Side-chain replacements in a minibinder against MshA

The target is the MSHA biogenesis protein MshA, from Vibrio.

Target sequence: SLQGLKGAMQGAAGIVYGKAAIDGKDSISDRSATINLGSNNVVKLMNGYPQGNEDGIAKAVSGLEDDWSAVSGSGGTNATSISYSFKGYTSATTEKCSVSYTMVASASEPTIIVNKCN

Starting binder sequence: MTIKEVVEKLRELYREGKLTPEILKELLRKLEENGVTVTVDETPEYEDKDGIIKKDIVVYLDDGTFIVAIFRKENGEWKPAYQLIRRPDELN

Every structure and binding outcome here is computed from models of the two proteins together, and none is measured.

Is the D56Y/V68H/L84F variant predicted to bind the target more tightly than the starting design?

Result: No; predicted binding is far weaker, so the starting design remains the current lead. In it, binder D56 hydrogen-bonds to target T80, V68 grazes target S81 and T102, and L84 rests against target E95. With rings at all three positions, the binder cannot be placed reliably. Crowding is a plausible cause, but no single replacement can be blamed.

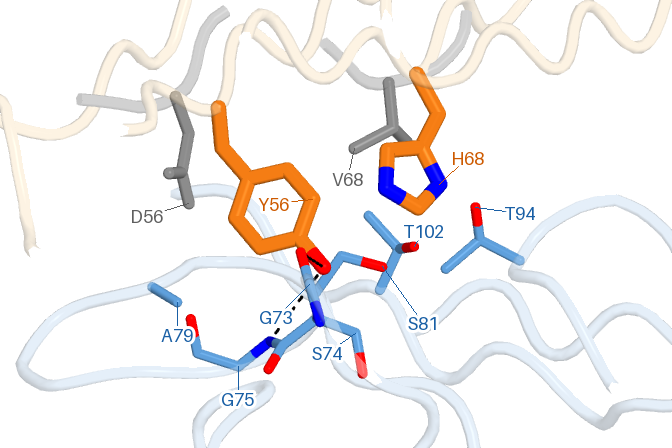
D56Y and V68H near target residues including S74, A79, S81 and T102, with old side chains gray, new ones orange and target residues blue. Only one of the repeated predictions is pictured each time, with dashes for its possible hydrogen bonds; the description keeps to bonds found in a majority of the models.

Claim: the D41L variant is a better predicted binder than the current lead. Agree or disagree?

Result: Disagree; it is predicted to bind much worse. D41, on the binder's first strand, lies against target V104 and hydrogen-bonds to the backbone of target A105 and S106 and to the S106 side chain. Leucine's side chain can make none of those bonds, which probably explains why the variant finds no dependable binding position.

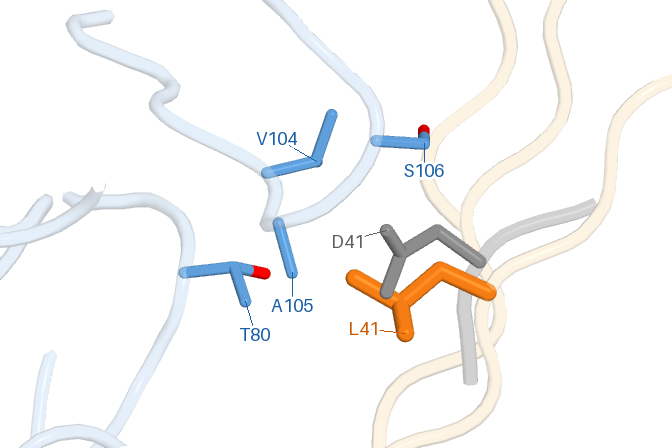
D41L beside target T80, V104, A105 and S106.

Does the L84K variant retain less predicted affinity than the current lead?

Result: Yes, it retains far less in the model. L84, on the binder's fifth strand, touches target E95, so a lysine might seem well placed for a salt bridge. Yet no convincing complex forms, suggesting that leucine's nonpolar shape is worth more here than an opposite charge.

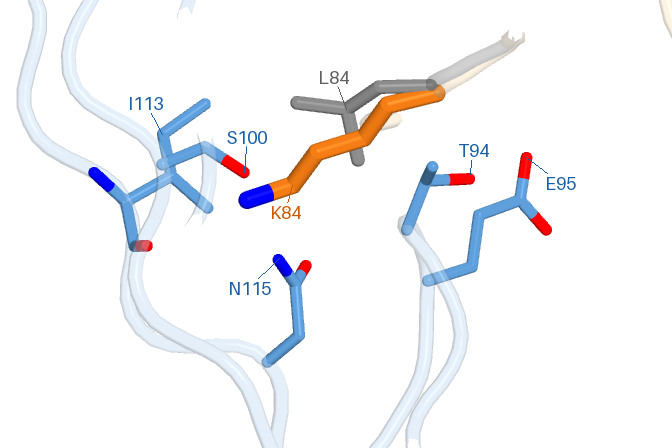
L84K laid onto the earlier design's pose, with target T94, E95, S100, I113 and N115.

True or false: the V68R variant would be expected to outperform the current lead in binding the target.

Result: False, it is expected to underperform by a wide margin. V68, on the binder's fourth strand, only brushes target S81 and T102, but with arginine the whole docking becomes uncertain. There may be little room for a long, charged side chain.

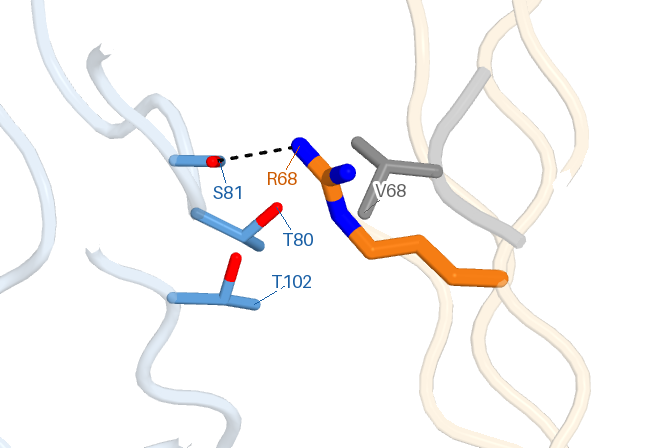
V68R with target T80, S81 and T102.

Does T43S/F66Y favor predicted binding or disfavor it?

Result: Disfavors it. Binder T43, in a loop, has only glancing contact with target R31 and T80, whereas F66, on the fourth strand, sits against target T102, T111 and I113. The variant removes a methyl from the first and adds a hydroxyl to the second, and its placement is unreliable. The two effects cannot be separated here.

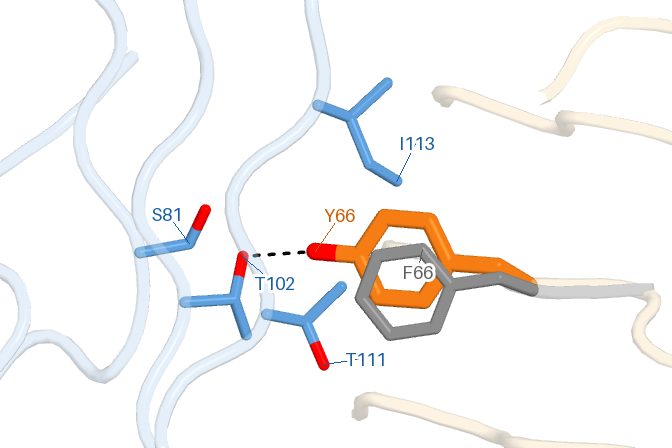
F66Y with target S81, T102, T111 and I113.

In the model, does the D41E/D56N variant bind more tightly than the current lead?

Result: No; modelled binding is far weaker. Binder D41 bonds to the target loop at A105 and S106, and D56, on the third strand, bonds to the backbone and side chain of target T80. Glutamate keeps the charge but adds length, while asparagine keeps the size but drops the charge. Even this mild pair leaves no trustworthy complex, so at least one site seems to need aspartate specifically.

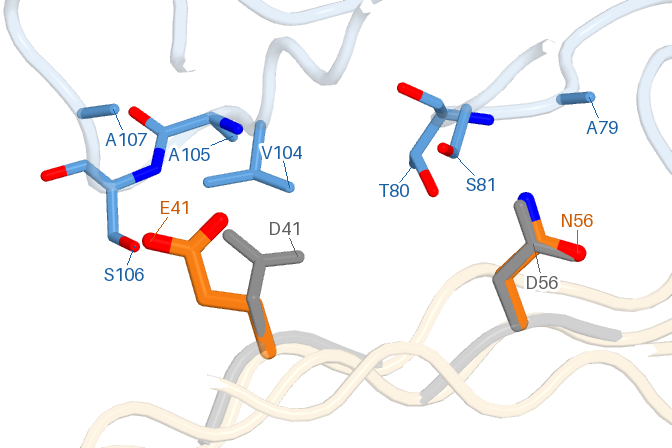
D41E and D56N laid onto the earlier design's pose, near target T80, V104, A105 and S106.

Claim: the L91Q variant is computed to be a better binder than the current lead. Agree or disagree?

Result: Agree, it is computed to bind better, and it becomes the current lead. Neither leucine nor glutamine at this binder loop position keeps steady contact with the target. Elsewhere, binder T43 and I70 settle against target T80 and S74 respectively, while binder Y46 loses contact with target N78. A polar residue may suit the loop, but its own contacts do not explain the gain.

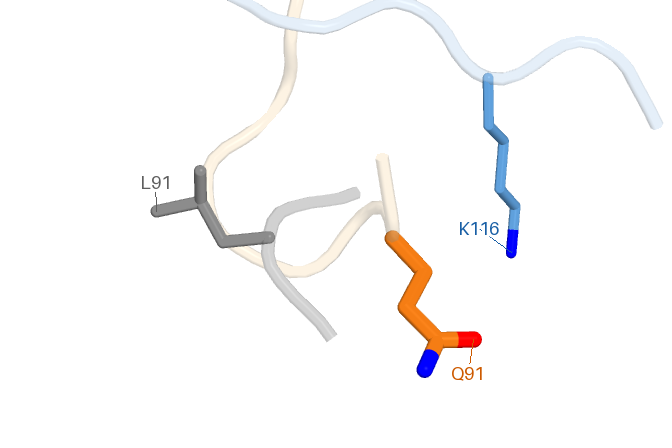
L91Q with target K116.

Is the D56R/N92D variant expected to retain less affinity than the current lead?

Result: Yes, it is expected to retain much less, and its position on the target is unresolved. In the lead, binder D56 bonds to target T80, while N92 only skims target N115 and K116. Trading a short hydrogen-bond acceptor for a long, positive donor at 56 is the likelier cause, though it is not isolated.

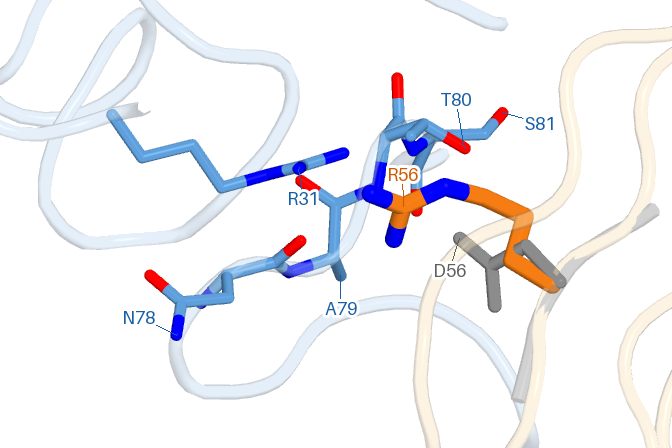
D56R laid onto the earlier design's pose, with target R31, N78, A79, T80 and S81.

True or false: the L19N/P44D/Y60F variant would outperform the current lead in predicted binding.

Result: True, and all three replacements join L91Q in the lead. On the binder's third strand, F60 keeps the tyrosine's contact with target V104 but gives up its hydrogen bond to target T111, so that bond appears dispensable. In the binder's loops, position 19 has no lasting target contact before or after, P44D drops a faint touch on target R31, and T43 eases off target T80. These contacts do not show which replacement helps.

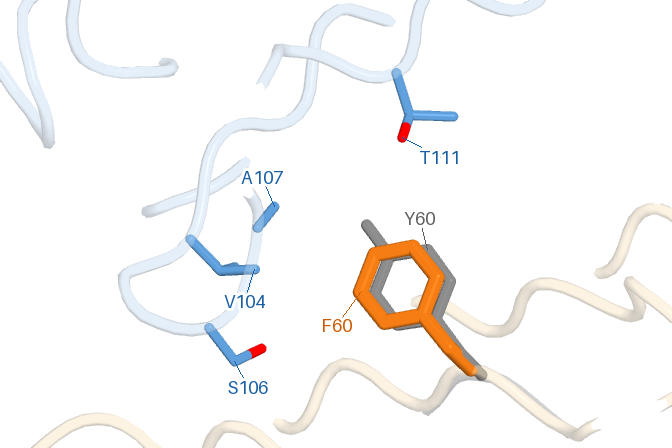
Y60F with target V104, S106, A107 and T111.

Does V59A/Q83Y favor or disfavor binding in the model?

Result: Favors it, and both replacements are carried forward. Position 83, on the binder's fifth strand, keeps its backbone hydrogen bond to target T94, and the new tyrosine also lies against target E95. Binder position 59 makes no steady target contact as valine or alanine. The added ring contact is a reasonable explanation, although A59 could contribute indirectly.

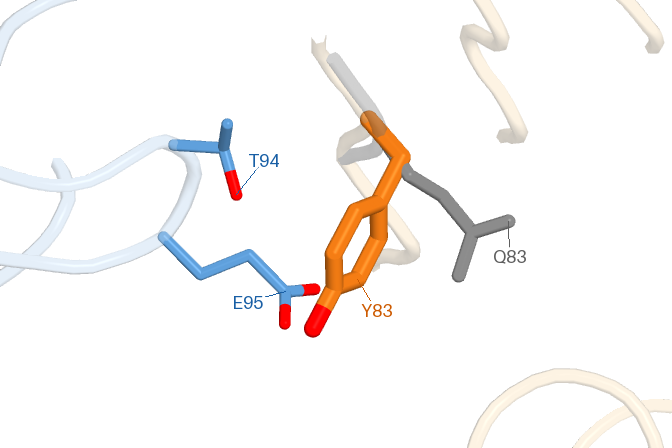
Q83Y with target T94 and E95.

Is the F66I variant predicted to hold the target more tightly than the current lead?

Result: No; predicted binding is weaker. Binder F66 spans target T102, T111 and I113, whereas isoleucine reaches only T111. Binder L84 also loses target I113, and binder R86 loses its bond to the target V114 backbone. New contacts from binder Y82 to target S100 and from R86 to target E95 apparently fail to make up for the broad ring.

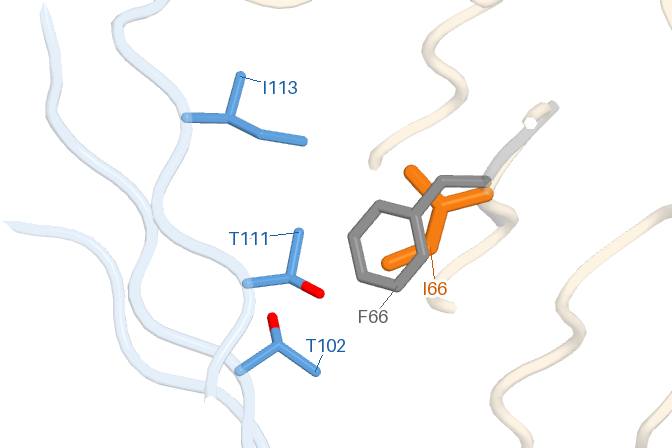
F66I with target T102, T111 and I113.

Claim: in the model, the L84V variant is a better binder than the current lead. Agree or disagree?

Result: Disagree; its modelled binding is worse. Binder L84 nestles against target E95 and I113, which the shorter valine scarcely reaches, although binder V68 gains contact with target T102. Being nonpolar seems insufficient at 84 without leucine's reach.

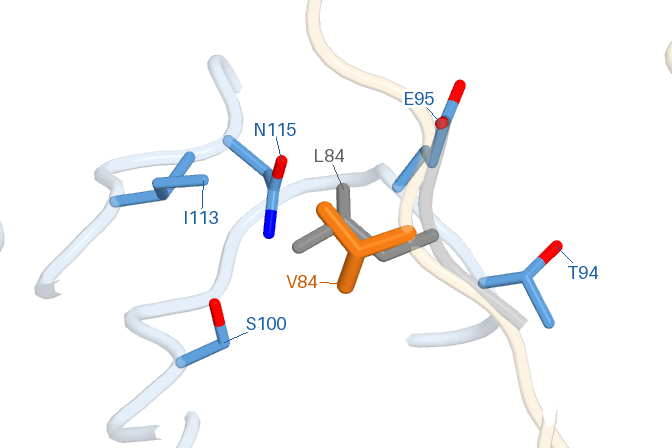
L84V with target T94, E95, S100, I113 and N115.

Does the D41A/T43I/D56S variant retain less computed affinity than the current lead?

Result: Yes, computed affinity falls sharply, and no reliable arrangement emerges. Alanine cannot reproduce the bonds from binder D41 to target A105 and S106, and serine may be too short to replace binder D56 at target T80. Binder T43 has only marginal contacts, so suspicion falls mainly on the lost aspartates.

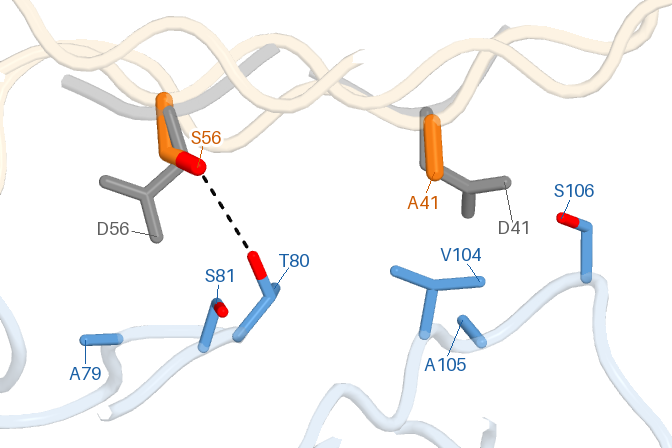
D41A and D56S near target T80, V104, A105 and S106.

True or false: the F66Y variant is predicted to outperform the current lead in binding the target.

Result: False, it is predicted to underperform badly. Tried here without T43S, the tyrosine keeps the contacts with target T102, T111 and I113 and even adds a hydrogen bond to T102. The contacts therefore do not explain the loss. One possibility is that taking the hydroxyl out of water costs more than the new bond repays.

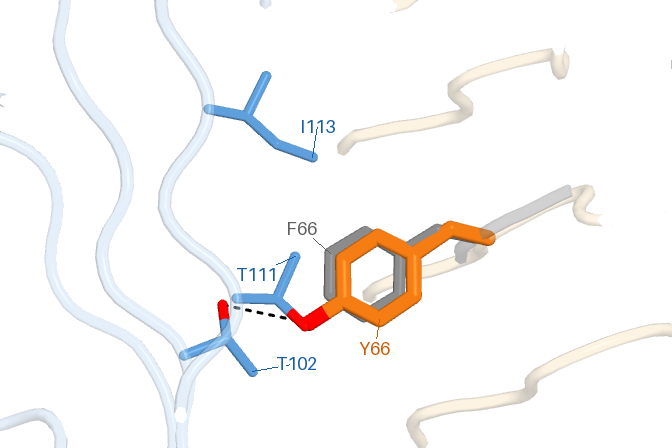
F66Y with target T102, T111 and I113.

Is F60M/I85M expected to favor binding or disfavor it?

Result: Disfavors it, strongly. Binder M60 loses the ring's contact with target V104, and M85 keeps only a light touch on target E95 in place of a backbone hydrogen bond. The salt bridge from binder R11 to E95 goes too, as does the contact of binder I70 with target S74. Binder Y82 leaves target V71 and gains bonds to target S81 and S100. Flexible methionines may let the interface shift, though neither is tested alone.

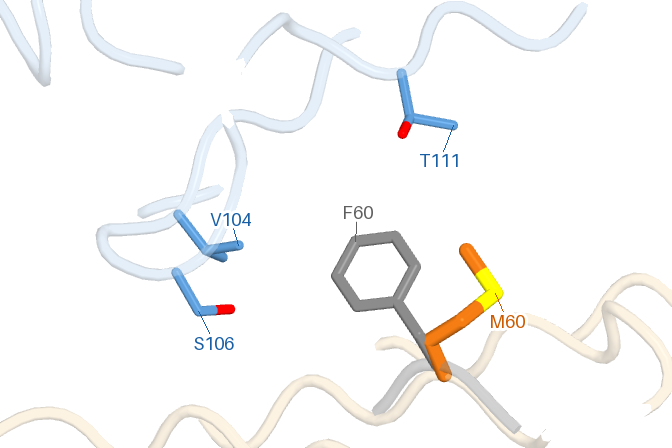
F60M with target V104, S106 and T111.

By prediction, does the I70L/Y83Q variant bind more tightly than the current lead?

Result: No; predicted binding is much weaker. Binder L70, on the fourth strand, still meets target S74, and Q83 keeps the backbone bond to target T94 but loses the ring contact with E95. Binder Y46 also parts from target G76, and binder K54 from the backbone of target G73 and G75, although binder D56 gains packing against target T80. This fits a useful role for Y83, but altered branching at 70 could also be responsible.

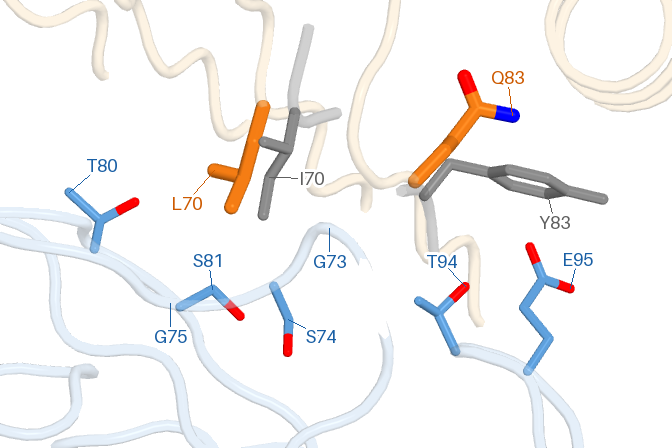
I70L and Y83Q near target G73, S74, G75, T94 and E95.

Claim: the E47Y/D56S/Y82I variant is expected to be a better binder than the current lead. Agree or disagree?

Result: Disagree; it is expected to bind far worse, with no well-defined complex. Binder Y82, on the fifth strand, contacts target V71, G73, S74, S83 and T94, and hydrogen-bonds to S83 and the T94 backbone. Isoleucine has neither its ring nor its hydroxyl. The variant also replaces binder D56, the partner of target T80, and E47, which just grazes target T77, so the damage may be shared.

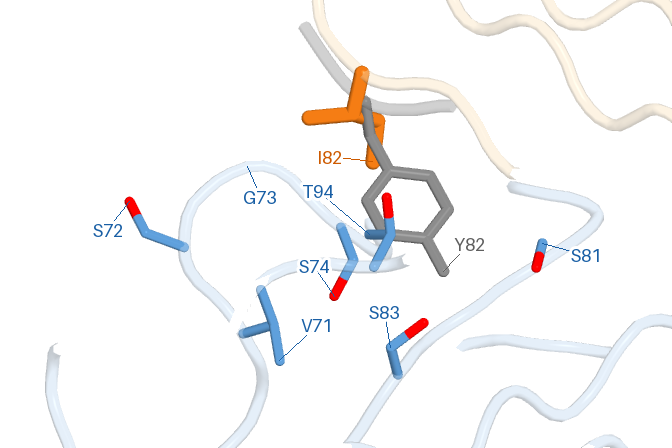
Y82I near target V71, G73, S74, S83 and T94.

Is the K54N/F66Q variant predicted to retain less affinity than the current lead?

Result: Yes, it is predicted to retain far less, and the docking is uncertain. Binder K54, on the third strand, bonds to the backbone of target G73 and G75, which asparagine may be too short to reach. Glutamine at 66 puts a polar amide where the ring covers target T102, T111 and I113. Either change could account for the drop.

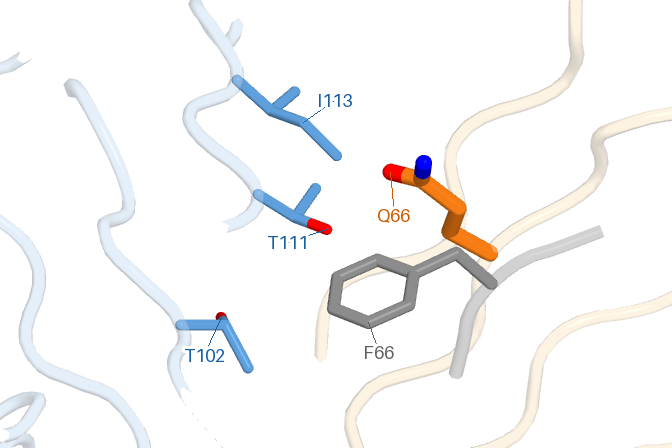
F66Q with target T102, T111 and I113.

True or false: the V68F/L84Y/I85R variant would outperform the current lead in modelled binding.

Result: False, it falls far behind and cannot be positioned with confidence. In the lead, binder V68 lightly touches target S81 and T102, L84 fits against target E95 and I113, and I85 bonds to E95 through its backbone. All three new side chains are larger, so crowding is a plausible inference.

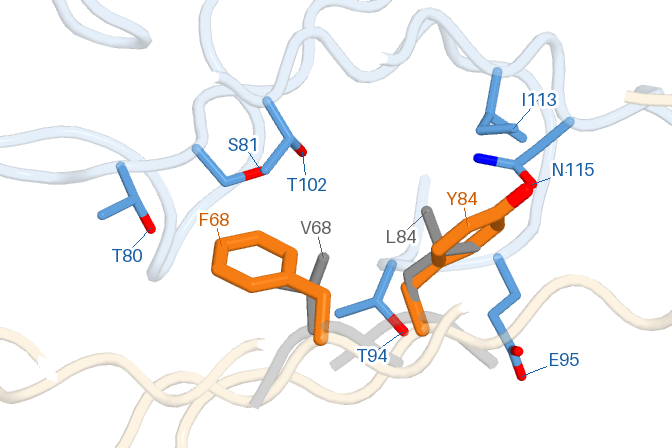
L84Y and V68F laid onto the earlier design's pose, near target S81, E95, T102 and I113.

The best design overall carries L19N/P44D/V59A/Y60F/Q83Y/L91Q. It is predicted to bind far better than the starting design, and its interface is modelled with confidence.

Final binder sequence: MTIKEVVEKLRELYREGKNTPEILKELLRKLEENGVTVTVDETDEYEDKDGIIKKDIVAFLDDGTFIVAIFRKENGEWKPAYYLIRRPDEQN

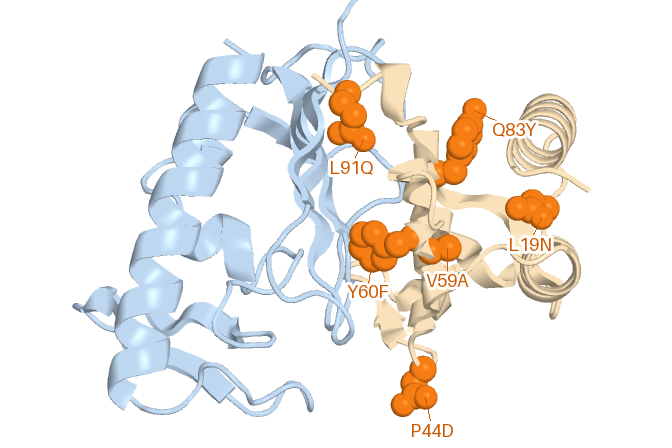
The whole final complex, with the target pale blue, the binder pale orange and the side chains that differ from the start as orange spheres.

What does this target want from a binder? The predictions favor polar side chains matched to its loops: aspartate at binder 41 for target A105 and S106, aspartate at 56 for target T80, and lysine at 54 for target G73 and G75. Of these, only 41 is tested alone. They also favor nonpolar cover over target T102, V104, T111 and I113, supplied by binder V58, F60 and F66, with phenylalanine preferred at 66 over isoleucine or tyrosine.

Along the binder's fifth strand, the favored design has tyrosine at 82 bonding to target S83, tyrosine at 83 against target E95, and leucine at 84 reaching E95 and I113. Backbone bonds from binder 83 and 85 hold target T94 and E95. Around them, binder R11 pairs with E95, binder R86 and N92 engage the target near V114, and binder Y46 and I70 lie against the target loop from S74 to A79.

The predictions argue against replacing the two interface aspartates, adding bulk or charge at binder 68, putting a polar group at 66, and shortening or charging the side chain at 84. Variants with a ring at 84, or without one at 60 or 82, also fare poorly, though always alongside other replacements.